Nanobody substitutions against a Neisseria DUF4156 protein

The nanobody covers a largely helical surface, edged by loops, on the DUF4156 domain-containing protein from Neisseria sp. 3986. Glutamines and asparagines lie here alongside charged and hydrophobic side chains. All complexes are modeled, and the outcomes are predictions drawn from them, not measurements.

Target sequence: MMIRKPLLLLAAAAGLTACANNQTKLGTSGSQLSEIRYICIIDNPKAAQPELSSRIAQALQQNGIDSETVSLPAQRKRLYEKECQYNLRYSTAGNAQSLTQMSVLIRTPDHPVASLRYRPDPSDNVQQQIDNVIARLLMKQ

Starting nanobody: DVQLQESGGGLVQAGGSLRLSCAASGSISSLYIVGWWRQAPGKEREFVARIVNLDTITLADSVKGRFTISIDSAENTLALQMNRLKPEDTAVYYCFATSEKAYWGQGTQVTVSS

Predicted structure:
């Protein structure tokens, strides 16, 4: 029974190391990440912070990526147009005063390109938190 | 963490020139993206210029032909040369950099009098 006890303890410790959310995960189309120059941001009105799509657009521009915001369902047709071959989805956890997590996914209609689950530093303001998410997402692997 | 500090702001008459500098606590050439934003009172931040991967320069349309962005490797600084300044260029100018996260300076005031 000796081997199972050490494995359970290692599993608990591995659980802590497996929570490194600030690492970009490349998807099936991950090789396309460095080629992206335009992204269609899908607005999420349920996100905890107001104007997150605008803040994401600003952070993308810092990284040399132009963007537009697309509101669903009204602008669903836009997502099929060539300029929107890449889209960005985002979600948040926490509330308006305490953003505890932000998740970002870049994809094509068919395949994921890159994703990141980010734990913001609570001492940063919201725009700095978003700037950090986008910088980390796009960081050269 | 990288610390960024701007200098070179001040008061200048329209048509004049200023050169802004941004010093970095680490090697500036190791930062993938570096650049400048500005913010005028009551306005949102406006992109001015950036360098990506030490070779790809982008300037905002409003400053093309007047502003030049460069890296001085010997001084380990990012520079913004601003010529033919207009009152509309009056703003706080911020140095920025990105690598594993986004870094910002505290800003330097540029005031262009008519």
């Amino acid at each position: 029974m000796m081997i199972r006890k050490p494995l359970l303890l290692l599993a608990a410790a591995a659980g802590l190391t497996a929570c490194a959310n600030n690492q970009t995960k490349l998807g099936t189309s991950g090789s396309q990440l460095s080629e992206i120059r335009y992204i269609c941001i899908i607005d999420n009105p349920k996100a905890a912070q107001p104007e997150l799509s605008s803040r994401i657009a600003q952070a993308l521009q810092q990284n040399g990526i132009d963007s537009e915001t697309v509101s669903l369902p009204a602008q669903r047709k836009r997502l099929y147009e060539k300029e929107c071959q890449y889209n960005l989805r985002y979600s948040t956890a926490g509330n308006a005063q305490s953003l505890t997590q932000m998740s970002v996914l870049i994809r094509t209609p068919d395949h994921p390109v890159a994703s990141l689950r980010y734990r913001p530093d609570p001492s940063d303001n919201v725009q700095q938190q978003i700037d950090n998410v986008i910088a980390r997402l796009l960081m050269k692997q | 963490d990288v610390q960024l500090q701007e200098s070179g702001g001040g008061l200048v008459q329209a048509g004049g020139s200023l050169r802004l500098s941004c010093a970095a606590s680490g090697s500036i050439s190791s930062l993938y993206i570096v650049g400048w934003w500005r913010q005028a009172p009551g306005k949102e931040r406006e992109f001015v210029a950036r360098i990506v991967n030490l070779d790809t320069i982008t300037l905002a349309d409003s400053v093309k032909g007047r502003f030049t962005i460069s890296i001085d490797s010997a001084e380990n600084t990012l520079a913004l040369q601003m010529n033919r300044l207009k009152p509309e260029d009056t703003a706080v100018y911020y140095c920025f950099a990105t690598s594993e996260k986004a870094y910002w300076g505290q800003g330097t005031q540029v005031t262009v009098s008519s």

Numbering is sequential along each chain. Initially, the binder's CDR1 meets target N63 and K140, its CDR2 meets Q61 and G64, and its CDR3 runs along the stretch from Q128 to M139. Binder W37, F96 and W104 gather around target Q62. Each candidate carries substitutions in the binder and is compared with the parent sequence, the best design so far.

I33V, in CDR1, greatly improves predicted binding and becomes the parent sequence. Valine is one carbon smaller but rests against target N63 as isoleucine does. Elsewhere, binder E100 gains contact with target R136, while binder F47, W104 and A102 lose interactions with target Q61, Q62 and Q128, respectively. The smaller side chain may let the nanobody settle differently, though the contacts do not explain so large a gain.

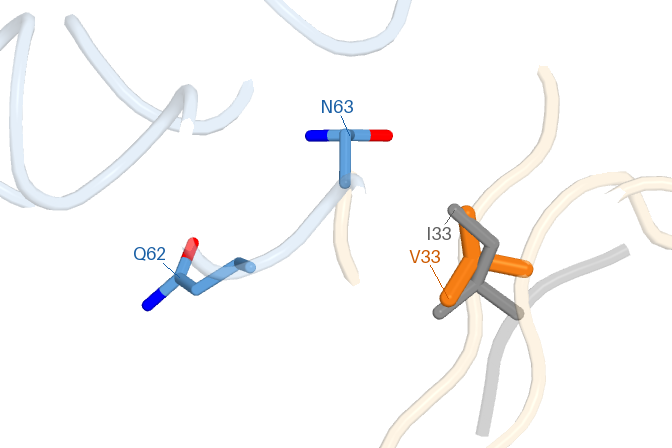
I33V beside target Q62 and N63, with the old side chain gray, the new one orange and target residues blue. Here and below, any dashes link polar atoms that lie close in one sampled model; the text goes by what most predictions agree on, which may be fewer bonds.

Y32N/V33T/S99E scores far below the parent sequence. In the parent, Y32 grazes target S34, N63 and L138, V33 meets N63, and S99 lightly contacts A135, R136 and M139. The candidate cannot be placed reliably on the target. Losing nonpolar surface in CDR1 or adding charge in CDR3 could be responsible.

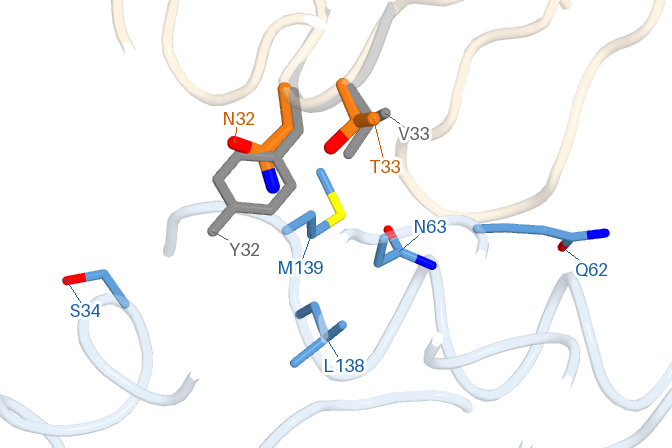
Y32N and V33T, overlaid on the parent pose, with target S34, Q62, N63, L138 and M139.

With R50L, predicted affinity is much lower. This CDR2 arginine hydrogen-bonds to the backbone of target Q61 and lies against G64. Leucine is shorter and its side chain cannot donate a hydrogen bond, which probably explains why no convincing complex emerges.

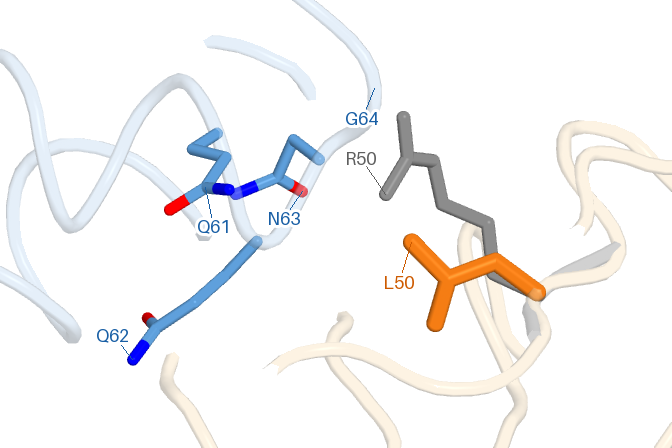
R50L, overlaid on the parent pose, with target Q61 through G64.

Y32S/R50G underperforms badly in silico, and its binding mode is uncertain. Glycine removes the side chain that reaches target Q61, while serine removes the ring near target L138. The result fits a need for R50, although either substitution could contribute.

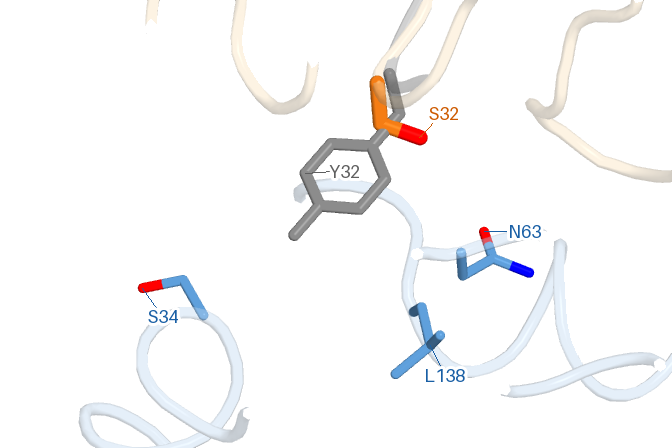
Y32S, superimposed on the parent pose, with target S34, N63 and L138.

S30D/I57T/T58D improves predicted binding, and all three substitutions are carried forward. None of the old residues contacts the target steadily, and among the new ones only D58 brushes it, at G64. However, binder Y32 now rests against target L138, and binder T56 hydrogen-bonds to target R37. The benefit may come indirectly from loop positioning, and no single substitution can be credited.

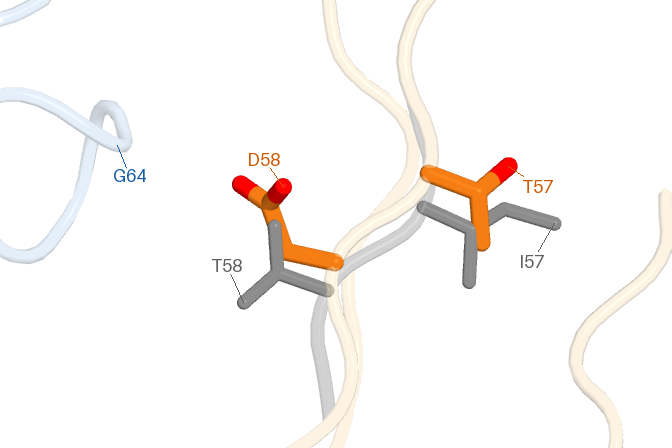
T58D and I57T, shown with target G64.

Predicted binding falls sharply with L31F/V33I/D55E. In the parent sequence, L31 skims target K140, V33 sits against N63, and D55 has no steady partner. All three side chains grow, and the model finds no dependable placement. The return to isoleucine is a reasonable suspect, given the earlier advantage of valine.

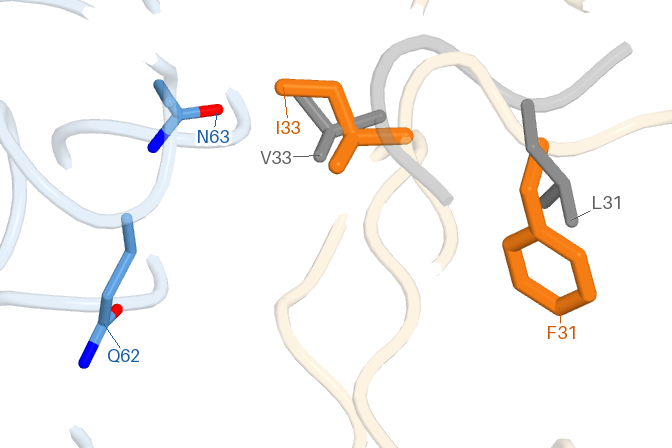
V33I and L31F, shown with target Q62 and N63.

L54S/E100D scores above the parent sequence and replaces it. Where L54 only grazes target K140, serine forms a hydrogen bond, a natural use of a small polar group beside lysine. D100 keeps the contact with target M139 but gives up the packing and backbone hydrogen bond that E100 makes with R136. New hydrogen bonds also join the binder's L31 backbone to target K140 and binder T98 to target N63. These gains plausibly outweigh the loss, though the share of each substitution is unknown.

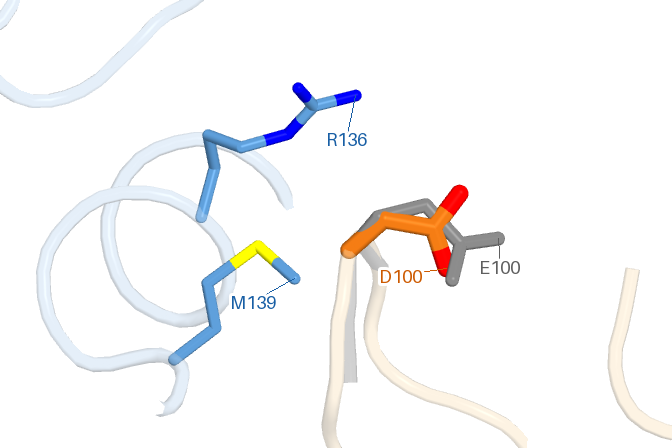
E100D beside target R136 and M139.

F96W/K101P has far lower predicted affinity. Binder F96 normally lies against target Q62, and binder K101 against target N132, but this candidate has no well-defined docking. Tryptophan may crowd the glutamine, or proline may distort CDR3 next to A102, whose backbone hydrogen-bonds to target N132.

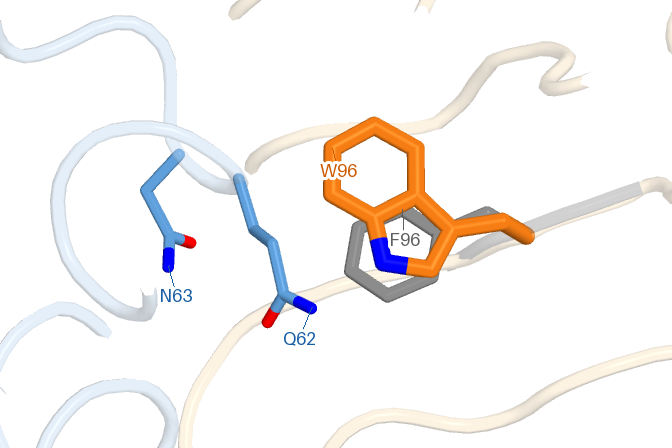
F96W, overlaid on the parent pose, with target Q62 and N63.

D100Q strongly reduces predicted binding. Aspartate contacts target M139, whereas glutamine yields no trustworthy complex. Both aspartate and glutamate support a modeled interface, and glutamine is about the size of glutamate, so charge is a likelier cause than length. An acidic residue may suit the neighborhood of target R136.

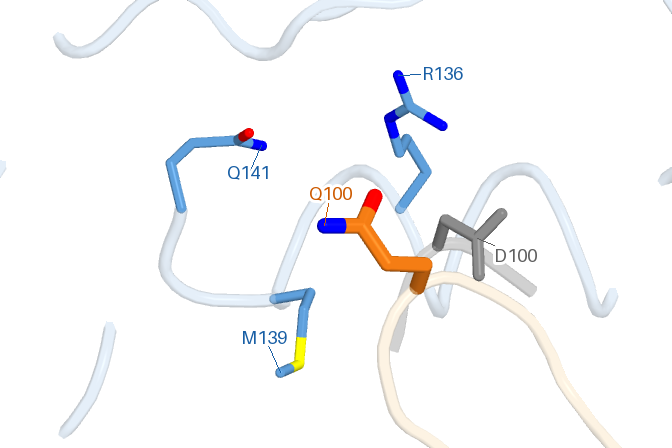
D100Q with target R136, M139 and Q141.

The candidate Y32F/R50N/S99D falls far below the parent sequence in silico, with its orientation unresolved. Phenylalanine keeps the ring that meets target L138, but asparagine probably cannot match arginine's reach to the target Q61 backbone. Aspartate adds charge where S99 skims target A135, R136 and M139. Loss of R50 could suffice, although it is not isolated here.

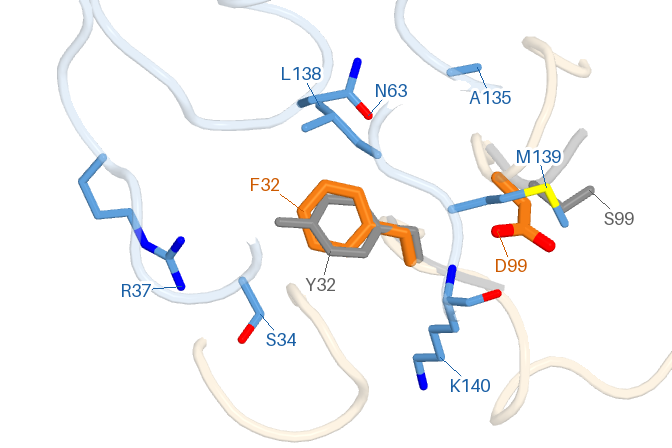
Y32F and S99D, overlaid on the parent pose, with target residues including N63, A135, L138 and M139.

S54K lowers predicted affinity. The serine's hydrogen bond to target K140 disappears, and lysine finds no steady partner. The backbones of binder S29 and L31 also lose their hydrogen bonds to K140, and binder Y32 loses its packing against target L138. Repulsion between the two lysines may loosen this whole edge of the interface.

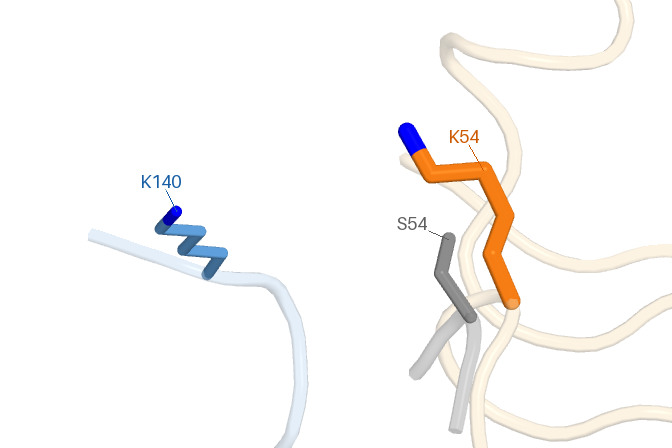
S54K with target K140.

For Y32V, predicted binding is greatly reduced. Tyrosine lies against target L138, whereas valine contacts M139 instead. Hydrophobic character alone appears insufficient here, perhaps because a short, branched side chain cannot fill the space of an aromatic ring.

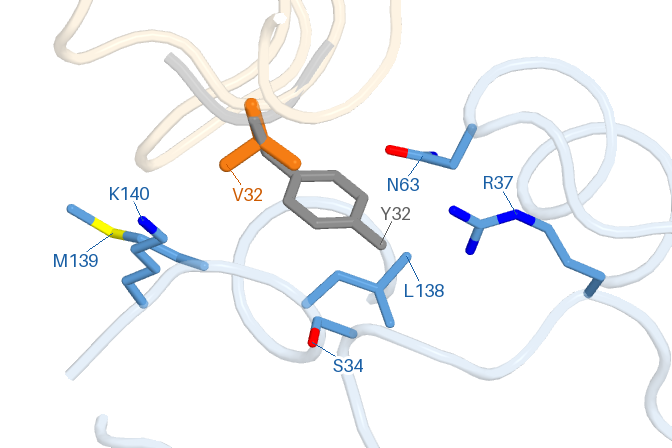
Y32V with target S34, R37, N63, L138, M139 and K140.

S29Y/N53D/A102G underperforms the parent sequence by a wide margin in silico, and no reliable arrangement is found. In the parent, the S29 and A102 backbones hydrogen-bond to target K140 and N132, respectively, while N53 brushes target S34 and K140. Backbone bonds depend on loop shape, which tyrosine's bulk or glycine's flexibility might disturb, but the cause remains open.

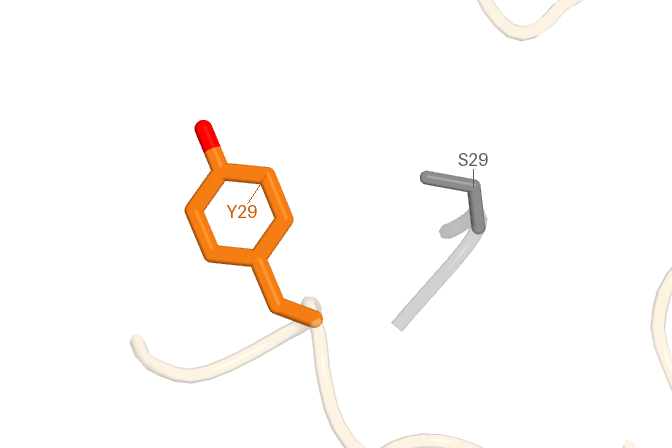
S29Y, overlaid on the parent pose, with no target residue near enough to draw.

F96R gives much lower predicted affinity. A flexible, charged side chain replaces the flat ring against target Q62, and the modeled complex becomes uncertain. A compact nonpolar face seems to suit this site, consistent with the earlier candidate containing the larger tryptophan.

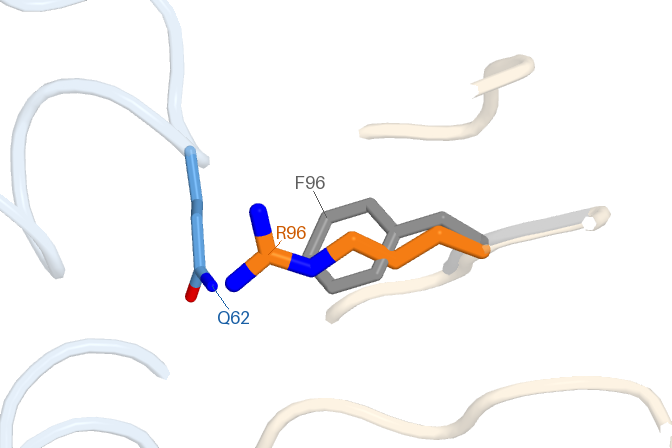
F96R, superimposed on the parent pose, with target Q62.

V52Q/T98L/D100I scores far below the parent sequence and lacks a credible binding mode. V52 has only glancing contact with target R37 and N63, but T98 both hydrogen-bonds to target N63 and rests on A135. Leucine has no hydroxyl, and isoleucine removes the acidic group beside target M139. Either loss could matter.

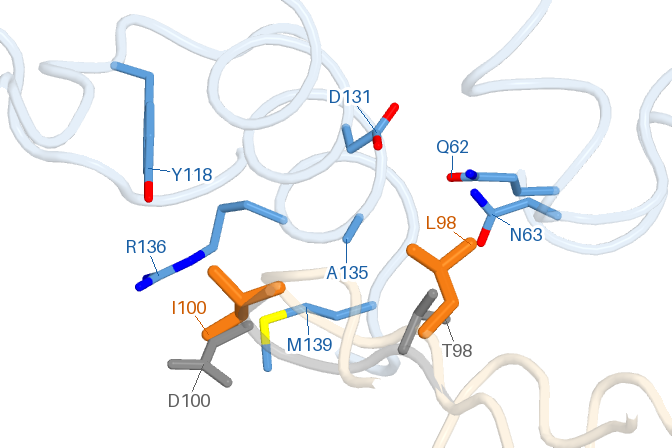
T98L and D100I, overlaid on the parent pose, with target residues including N63, A135, R136 and M139.

With D30S/D100T, predicted binding drops steeply. D30 only skims target K140, while D100 lies against target M139. Both negative charges are removed, and the candidate cannot be positioned with confidence. This agrees with D100Q, although the reversion at position 30 may also contribute.

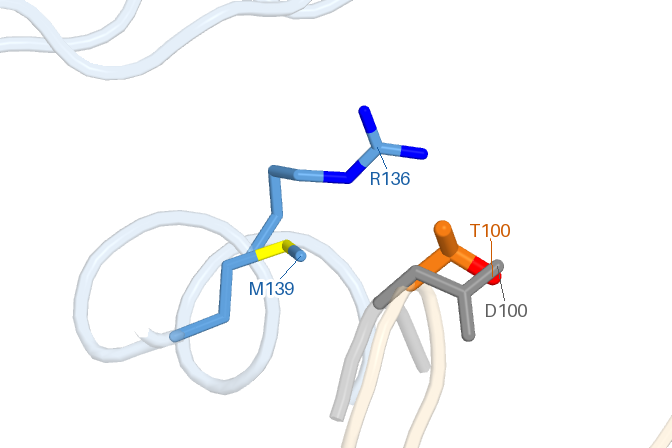
D100T with target R136 and M139.

Y32R/V33A/D100E has much lower predicted affinity than the parent sequence. Arginine contacts target L138 and N63, hydrogen-bonding to the latter's backbone, but alanine scarcely reaches N63. Glutamate trades target M139 for packing and a backbone hydrogen bond with R136, and binder T98 shifts its packing from target A135 to N63. The new bonds may fail to compensate for a poorer fit around N63.

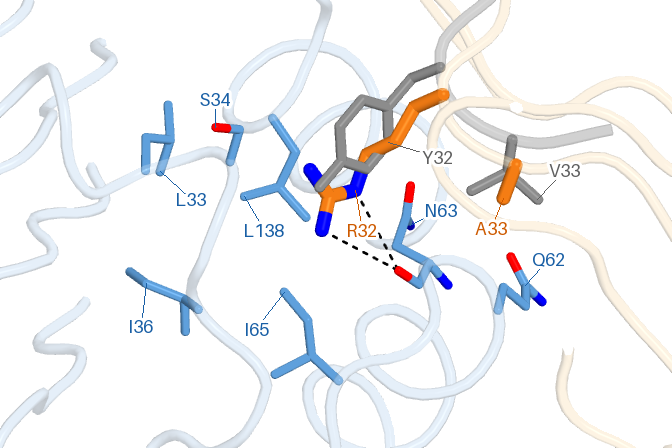
Y32R and V33A with target residues including S34, Q62, N63 and L138.

The best design overall is I33V/S30D/I57T/T58D/L54S/E100D. Its predicted binding is far better than that of the starting nanobody, and its interface is modeled with confidence.

Final sequence: DVQLQESGGGLVQAGGSLRLSCAASGSISDLYVVGWWRQAPGKEREFVARIVNSDTTDLADSVKGRFTISIDSAENTLALQMNRLKPEDTAVYYCFATSDKAYWGQGTQVTVSS

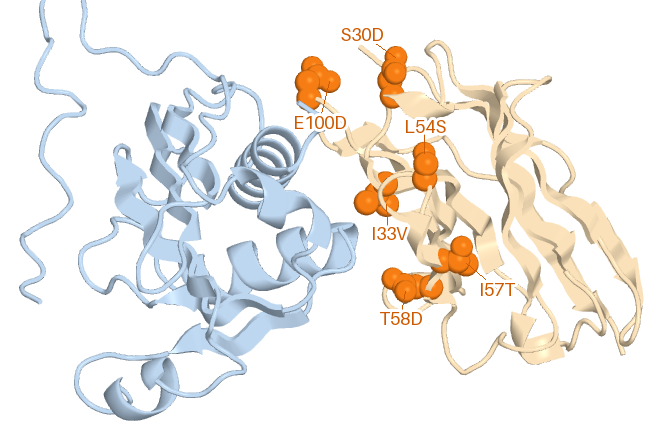
The final complex, with the target pale blue, the binder pale orange and side chains that differ from the start as orange spheres.

Against target Q61 through G64, the predictions favor binder R50 for its reach to the backbone, F96 alongside W37 on Q62, and valine over isoleucine at position 33 on N63. Binder T98 links target N63 and A135, and binder T56 bonds to target R37, although neither is tested alone.

Toward the target's C terminus, the predictions favor an aromatic residue at binder position 32 against L138, an acidic one at 100 beside M139, and a small hydrogen-bonding one at 54, which holds target K140 together with the CDR1 backbone. Binder K101 and A102 cover target N132. The changes to avoid, on these predictions, are shortening R50, removing the ring at 32 or 96, neutralizing position 100, and placing a positive charge at 54.